The target is a HepT-like ribonuclease domain-containing protein.

Target sequence: MRGGDPGLYIELMAKAARDAIIFVEGLSDQDFLIDEKTQHAVSMCLIVIGENAKRLFAVAPDAMRGHDDIPWISMARMRDRIAHGYEDLHMGVIWKTVRDDLPPLVKALETMLLSYPDPESSTHDRA

Starting antibody Fv, numbered sequentially along its heavy (H:) and light (L:) chains: VH: QVQLQQPGTDLVKPGASVKLSCKASGYTSTFPSYHWVKQRPGQGLEWIGNIESLFGGINQNEKFKNKATLTVDKSSSTAYMHLSSLTSEDSAVYYCAIMTTPSDYWGQGTTLTVSS VL: DIVMTQSQKFMSTSVGDRVSVTCKASQNKPIFLAWYQQKPGQSPKALIYSTTELYSGVPDRFTGSGSGTDFTLTISDVQSEDLTEYFCEQVNPTNNTFGGGTKLEIK

Folding the sequences together gives this model.
């Protein structure tokens, strides 16, 4: 297994989830459904989340053990749907994902990160 | 207590369609995923597919792509599987499940008999 | 797709024995691996997740092991209620796949 940094992948997932939440702040569902720029930005955030879930699964599936409240496989599968079938996506589903699902996901990922050293404090020579 | 309720039996004629149901009660997790599994008499388990509440995804075994259509009614916590163009090969027990760790929840299965 | 093969369809054992059920993946790729028990006329019951972890309420005479492509469910001190069928399952980002099953029978 190639060495990866599981903490880095989890942090990238959390950041992308937070960004997507920020991007929709102040919008109604009707606003989002006509805002193609924001739809694309949020969709890219979801792709980043799913891609890093795939990377974590590939290099350190044992790191997912004990975190059953995080839907690891569903996130990885989401990436493929967005990347390969974007024209068929229902933006109402994307909206509900960002508004309803990402906030508890961020909380779960940030809790998991407590088990990993902060890159700045723990990997001080990562230049 | 989490329970998945399925009808016990269904008898249908070849060429017809059927809609199997799976009602969840007591399940409160944010991210349910409903799985469907087929088992013919004396045979092993065969994953049909799942429908995910997170990200709105449907994943299916390619074998069932044109046989099974998965839907969910979130307001009633009921998953559905529509099976079309039934043949004798579709006679089986069909389980629904919420497959998660550390807890799996399985329905009792619906025995579907396709007979003229 | 990753195919899961349980090479022995039937295995004979006796109460009190130690028995191992094997499962082989067709590809050496990361998977979540689980084991299920199924008694006649009943729904499957989950035993093991993530290769080695016991589901809640599962007796500790069941152990899971393996890595890469080769996975094993071991039953120590076999009980009469353990003489039934066992399935492995893999989960990956693409799909879920069950093994063909292994029936444990009395010798």
């Amino acid at each position: 297994m190639r060495g990866g940094d599981p903490g880095l992948y989890i942090e990238l997932m959390a950041k992308a989830a937070r960004d997507a939440i920020i991007f929709v702040e102040g919008l109604s569902d009707q606003d989002f459904l006509i805002d193609e720029k924001t739809q694309h930005a949020v969709s890219m955030c979801l792709i980043v989340i799913g891609e890093n879930a795939k990377r974590l699964f590939a290099v350190a599936p044992d790191a997912m053990r004990g975190h059953d409240d995080i839907p690891w496989i569903s996130m990885a599968r989401m990436r493929d749907r967005i990347a390969h079938g974007y024209e068929d996506l229902h933006m109402g589903v994307i909206w509900k994902t960002v508004r309803d699902d990402l906030p508890p996901l961020v909380k779960a990922l940030e809790t998991m990160l407590l088990s990993y050293p902060d890159p700045e404090s723990s990997t001080h020579d990562r230049a | 207590q989490v329970q998945l309720q399925q009808p016990g039996t269904d008898l249908v004629k070849p060429g017809a369609s059927v809609k199997l149901s799976c009602k969840a009660s007591g399940y409160t997790s944010t991210f349910p995923s409903y799985h469907w599994v087929k088992q013919r008499p004396g045979q092993g388990l065969e994953w049909i597919g799942n429908i995910e509440s997170l990200f709105g995804g449907i994943n299916q075994n390619e074998k069932f792509k044109n046989k099974a259509t998965l839907t969910v009614d979130k307001s009633s916590s009921t998953a559905y599987m529509h099976l079309s163009s039934l043949t004798s090969e579709d006679s089986a027990v069909y389980y629904c499940a919420i497959m998660t760790t550390p807890s799996d929840y399985w329905g009792q299965g619906t025995t579907l008999t396709v007979s003229s | 797709d990753i195919v899961m093969t349980q090479s022995q369809k039937f295995m004979s054992t006796s109460v009190g024995d130690r028995v191992s059920v094997t499962c082989k993946a067709s590809q050496n790729k990361p998977i979540f691996l689980a084991w299920y028990q199924q008694k006649p006329g009943q729904s499957p019951k989950a035993l093991i997740y993530s290769t080695t972890e016991l589901y809640s309420g599962v007796p500790d005479r069941f152990t899971g092991s393996g890595s890469g492509t080769d996975f094993t469910l071991t039953i120590s001190d076999v009980q009469s209620e353990d003489l039934t069928e066992y399935f492995c399952e893999q989960v990956n980002p693409t799909n879920n796949t069950f093994g063909g099953g292994t029936k444990l029978e009395i010798k």

All structures and binding effects here are computed predictions, not measurements.

Given H:F31Y + H:F55K, the first candidate is expected to bind far less well than the starting design, our initial template. H:Phe31 in CDR-H1 rests on the target's Pro71 and Asp101, and H:Phe55 in CDR-H2 on its Met78 and Thr97. The variant has no reliable pose. Added polarity may spoil this packing, though either change could be responsible.

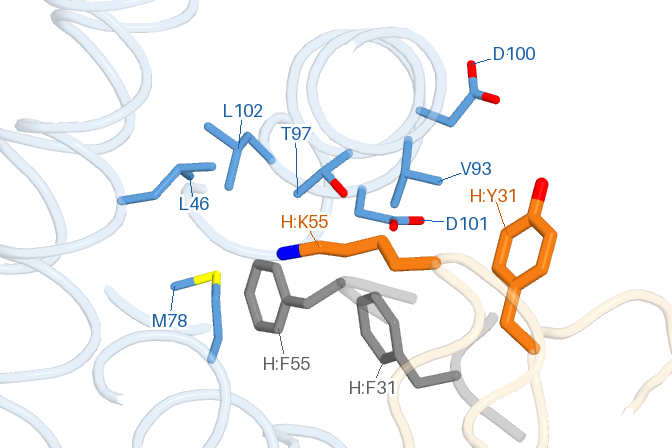
H:F31Y + H:F55K on the template's pose near target Met78, Thr97 and Asp101, with old side chains gray, new ones orange and target residues blue. The close-ups each come from a single predicted structure, whose polar contacts are dashed; a bond that most other predictions lack is treated as absent in the text.

With H:E52I, the predicted interaction suffers badly. H:Glu52 in CDR-H2 hydrogen-bonds to target Ser74 and forms a salt bridge with Arg81. Isoleucine can do neither, which probably explains why no dependable pose emerges.

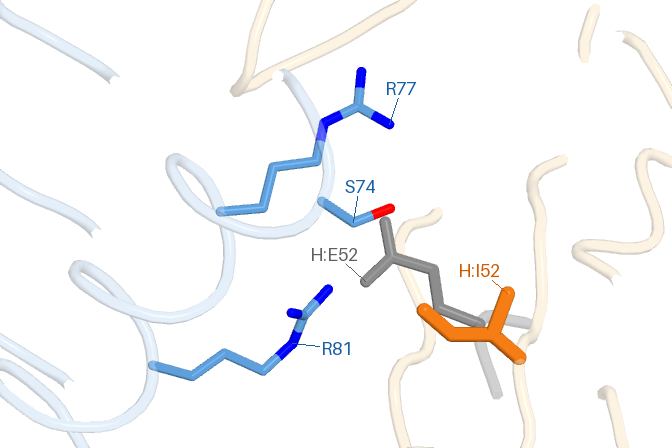
H:E52I on the template's pose, with target Ser74, Arg77 and Arg81.

L:Y49L + L:P93K is a predicted loss for binding. Framework residue L:Tyr49 has no steady contact, while L:Pro93 in CDR-L3 lies against target Phe57 and Ala76, its backbone bonded to Arg77. Lysine may be unwelcome near that arginine, but the pose is uncertain and the changes are untested separately.

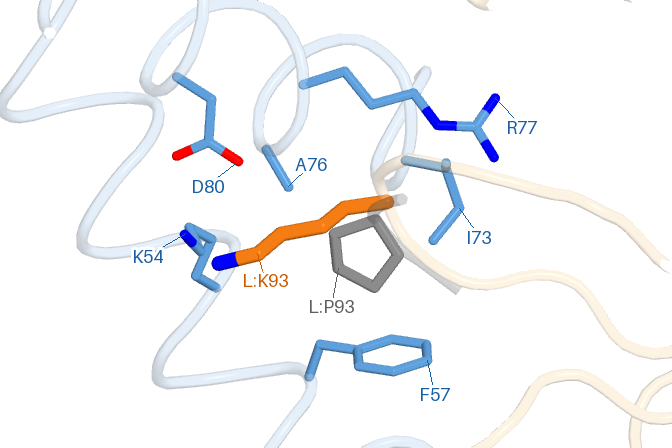
L:P93K on the template's pose, with target Lys54, Phe57, Ala76 and Arg77.

Should H:T101H be made, recognition of the target is expected to deteriorate. H:Thr101 in CDR-H3 only grazes target Asp68, and the histidine variant cannot be placed with confidence, so the contacts leave this loss unexplained.

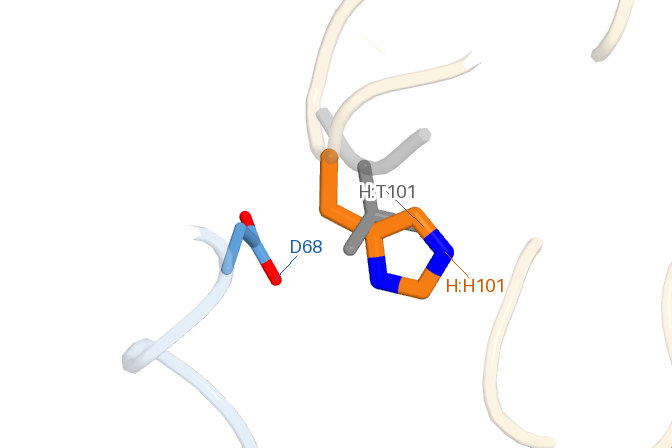
H:T101H on the template's pose, beside target Asp68.

Given L:P93L, the variant is expected to surpass the template. Leucine keeps proline's contacts with target Phe57, Ala76 and Arg77, and also reaches Lys54. The longer nonpolar side chain seems to cover this helical surface better, even though H:Ile58 loses a backbone hydrogen bond to Arg81. This becomes the template.

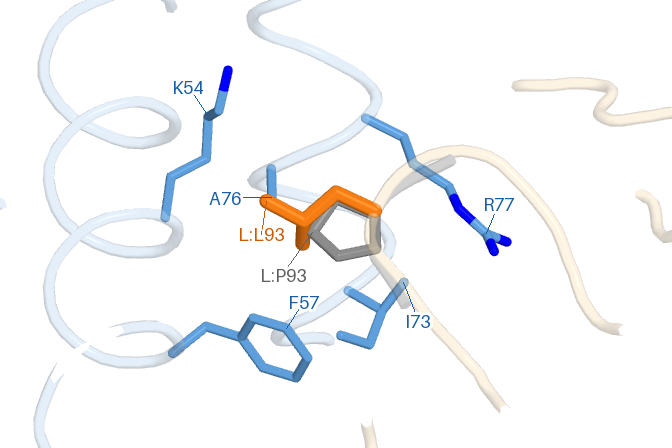
L:P93L among target Lys54, Phe57, Ala76 and Arg77.

Under H:G56S + L:P30G, the modelled interaction is essentially unaffected. Neither glycine nor serine at H:56 engages the target steadily. In CDR-L1, glycine gives up most of L:Pro30's packing on target Phe57 and Ala58, suggesting that this contact matters little. The template stays.

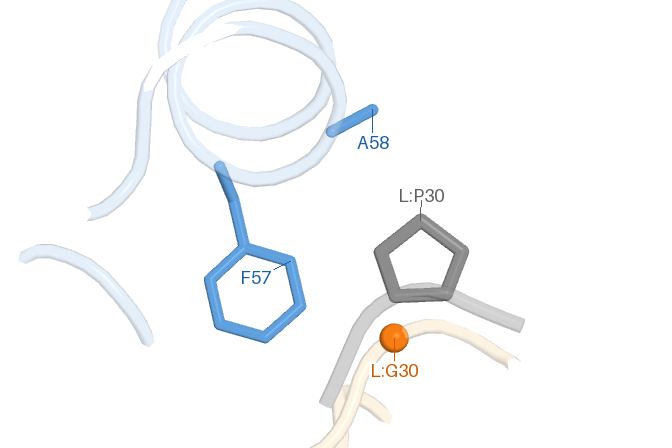
L:P30G beside target Phe57 and Ala58.

H:L54Q is a computed loss for binding. H:Leu54 in CDR-H2 nestles against target Pro71, Ser74, Met75 and Asp101, whereas glutamine merely brushes Asp101. The pose shifts, and new hydrogen bonds form elsewhere, but H:Phe55 loses its hold on Thr97 and Asp101. This site appears to need a hydrophobic side chain.

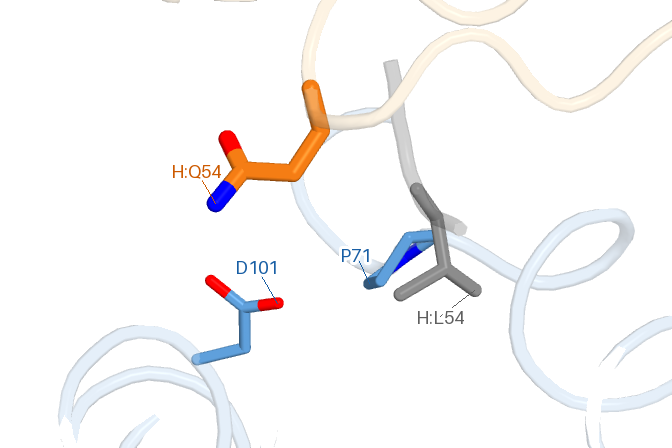
H:L54Q near target Pro71 and Asp101, with the template laid onto the new pose.

If L:L93G is made, predicted recognition deteriorates sharply, and no convincing pose remains. Glycine removes the side chain that covers target Lys54, Phe57 and Ala76. Its flexibility may also loosen the backbone that bonds to Arg77.

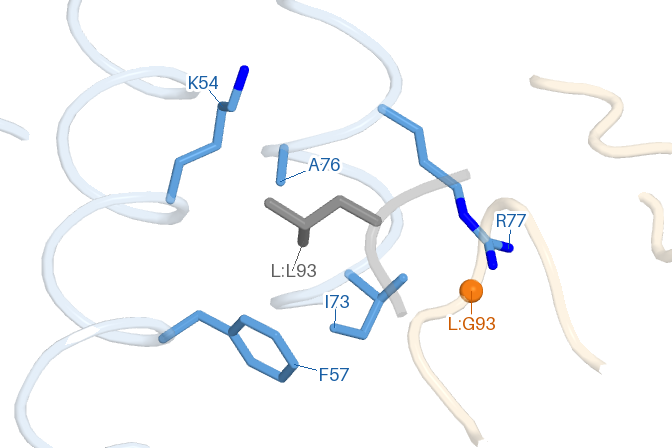
L:L93G on the template's pose, with target Lys54, Phe57, Ala76 and Arg77.

Given H:G57S + L:N96R, the candidate is expected to fall far short of the template. H:Gly57 in CDR-H2 skims target Arg81, and L:Asn96 in CDR-L3 hydrogen-bonds to Arg77. Setting one arginine against another is a plausible culprit, but the pose is unresolved and the serine may contribute.

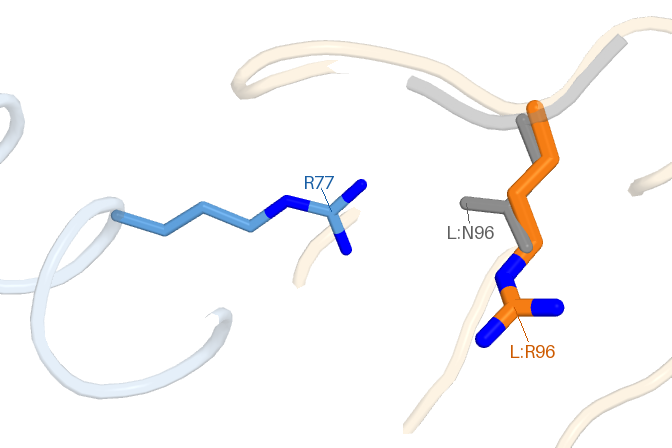
L:N96R on the template's pose, beside target Arg77.

With L:F32L + L:L93P, the modelled interaction suffers heavily, leaving no trustworthy pose. L:Phe32 in CDR-L1 sits against target Phe57 and Ile73, next to the surface L:Leu93 covers. Restoring proline undoes the earlier gain, and shrinking both residues together may leave Phe57 poorly covered.

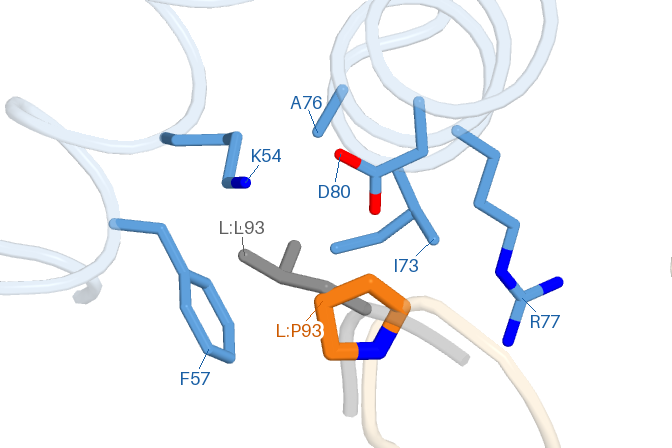
L:L93P on the template's pose, with target Lys54, Phe57, Ile73 and Ala76.

H:F55Y + L:P30E is a large predicted loss. In the template, H:Phe55 lies among target Met78, Arg81, Ile82, Val93, Ile94 and Thr97, a mostly nonpolar pocket that may have no place for a hydroxyl. Glutamate at L:30 would also bring charge toward Phe57 and Ala58. The variant's placement is uncertain, and neither change can be singled out.

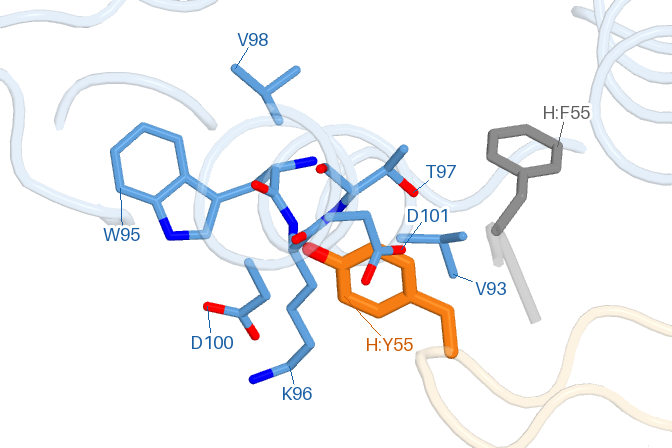
H:F55Y on the template's pose, with target Val93, Thr97 and Asp101.

Should H:P102S + L:S50E be made, recognition is predicted to improve. Both original residues make only glancing contact. Now H:Ser102 in CDR-H3 hydrogen-bonds to target Asp68, as does nearby H:Thr100, and L:Glu50 in CDR-L2 forms a salt bridge with Arg65. These polar matches to a target loop apparently outweigh the glutamate's closeness to the like-charged Asp62. Both changes enter the template.

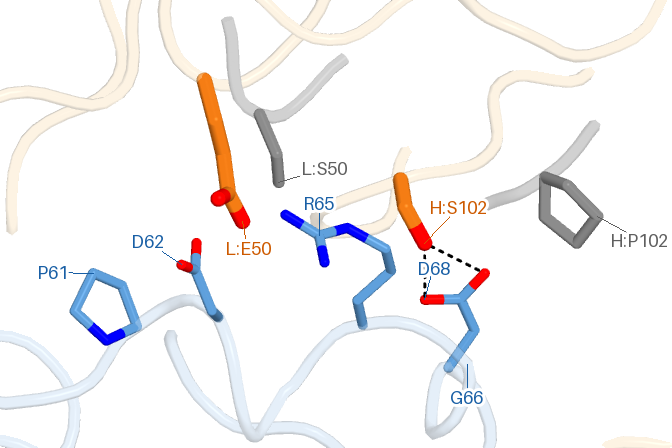
H:P102S + L:S50E with target Asp62, Arg65 and Asp68.

Given H:E52R + L:N95I, the variant is expected to bind much less well than the template. H:Glu52 pairs with target Arg77 and Arg81 here, so reversing its charge probably repels them. The antibody adopts a different pose, with H:Arg52 bridging to Asp5 and Glu11. In CDR-L3, L:Asn95's faint contact with Arg77 disappears with isoleucine.

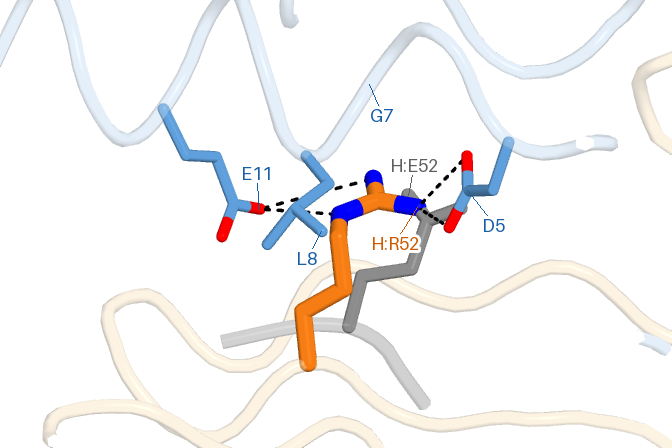
H:E52R near target Asp5, Leu8 and Glu11, with the template laid onto the new pose.

With L:Y49F + L:N92M, the computed interaction suffers. L:Phe49 leans on target Arg65 more than tyrosine does, and L:Met92 in CDR-L3 retains asparagine's backbone bond to Arg77. Elsewhere H:Thr30 loses contact with Pro104, but these differences offer no clear explanation.

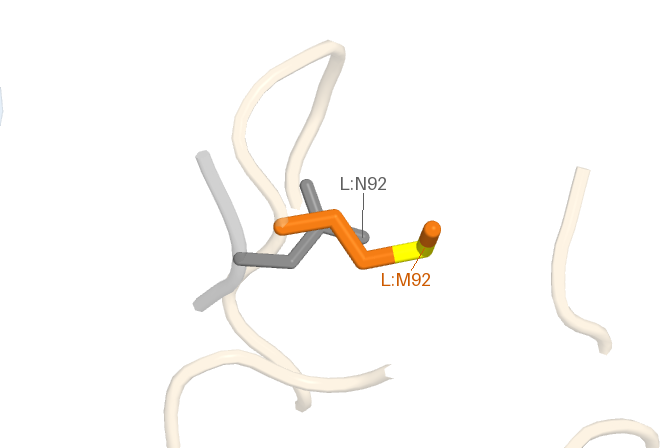
L:N92M, with no target residue close enough to be drawn.

H:T101Y is a predicted gain for binding. Threonine only grazes this site, while tyrosine settles against target Phe57, Met64, Arg65 and Trp72. L:Tyr49 and L:Glu50 also gain packing, though H:Glu52 loses its salt bridge to Arg77. A large ring seems to fill this hydrophobic hollow in a way the smaller, more polar histidine may not. Tyrosine joins the template.

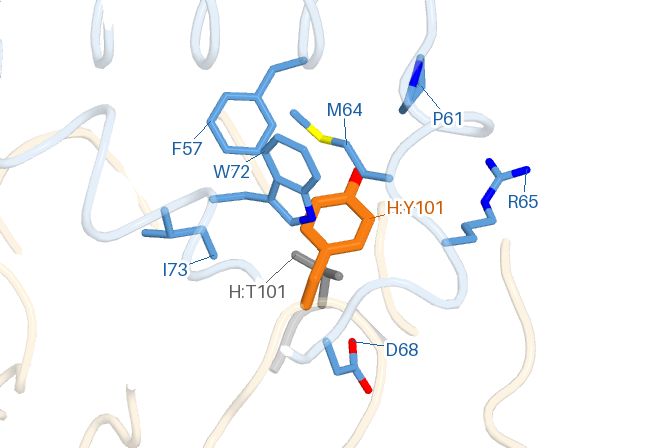
H:T101Y among target Phe57, Met64, Arg65 and Trp72.

If H:Y101R is made, recognition is expected to deteriorate greatly. Arginine hydrogen-bonds to the backbone of target Pro61 and Met64 and still lies against Met64, but abandons Phe57, Arg65 and Trp72. Contacts elsewhere are both gained and lost. The new bonds seem a poor substitute for aromatic packing, particularly with a positive charge close to Arg65.

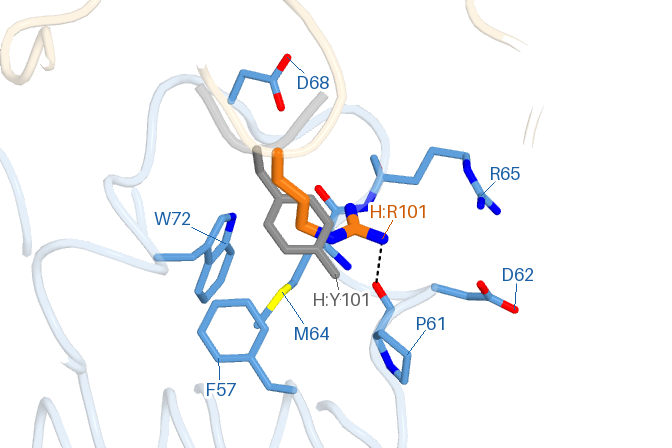
H:Y101R with target Phe57, Pro61, Met64, Arg65 and Trp72.

Given H:L54F + L:F32L, the candidate is expected to outdo the template. H:Phe54 keeps leucine's contacts with target Pro71, Ser74, Met75, Met78 and Asp101, and extends to Leu102 and Leu105. L:Leu32 sits against Phe57 and Ile73, where phenylalanine by now only skims Ile73. H:Tyr101 gains a hydrogen bond to the Pro61 backbone, while H:Phe55 loses Ile94. Fuller hydrophobic packing is the likely benefit, but the credit cannot be divided. Both changes are kept, and the earlier loss involving L:F32L evidently depended on its context.

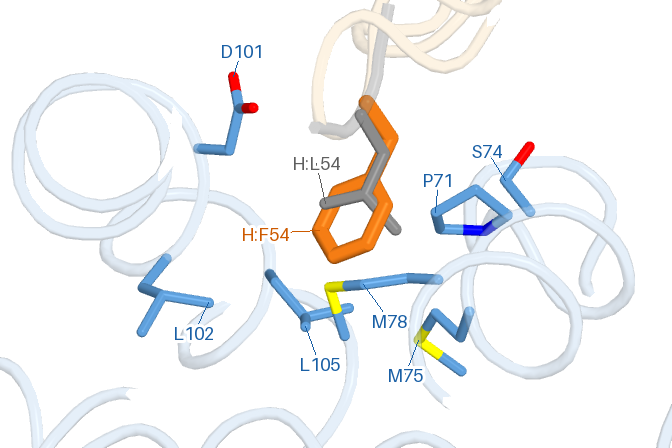
H:L54F among target Pro71, Met75, Met78, Leu102 and Leu105.

The best design overall therefore carries H:L54F + H:T101Y + H:P102S + L:F32L + L:S50E + L:P93L. It has a confidently modelled interface and is predicted to bind far better than the starting design.

Its sequence: VH: QVQLQQPGTDLVKPGASVKLSCKASGYTSTFPSYHWVKQRPGQGLEWIGNIESFFGGINQNEKFKNKATLTVDKSSSTAYMHLSSLTSEDSAVYYCAIMTYSSDYWGQGTTLTVSS VL: DIVMTQSQKFMSTSVGDRVSVTCKASQNKPILLAWYQQKPGQSPKALIYETTELYSGVPDRFTGSGSGTDFTLTISDVQSEDLTEYFCEQVNLTNNTFGGGTKLEIK

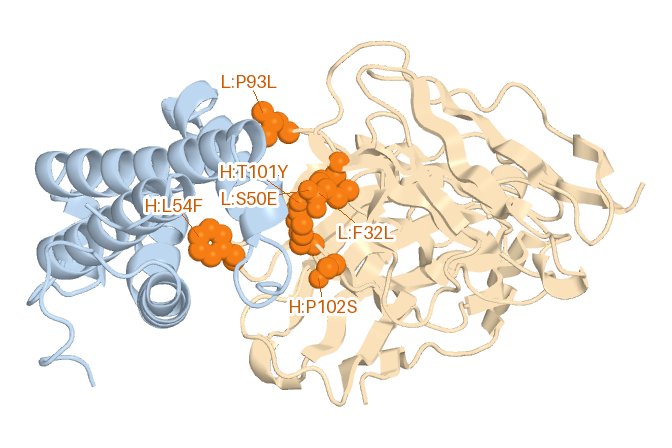
The whole final complex, with the target pale blue, the binder pale orange and side chains that differ from the start as orange spheres.

For this target, the predictions favor well-filled hydrophobic patches with matched polar contacts alongside. H:Phe31, H:Phe54 and H:Phe55 cover the surface running from target Pro71 and Met78 to Val93 and Leu105. At the patch around Phe57, a large aromatic at H:101 reaches Met64 and Trp72, with leucines nearby at L:32 and L:93. The isolated changes make the strongest case for tyrosine at H:101, leucine at L:93 and a nonpolar residue at H:54.

The target's arginines are best met by acids and hydrogen-bond acceptors: H:Glu52 for Arg81, L:Glu50 and L:Glu53 for Arg65, and L:Asn96 and the CDR-L3 backbone for Arg77. Asp68 suits the small hydroxyl side chains at H:100, H:102 and H:103. The predictions disfavor removing the acid at H:52, stripping the side chain from L:93, putting polar groups into the CDR-H2 hydrophobic contacts, and bringing positive charge near the target's arginines.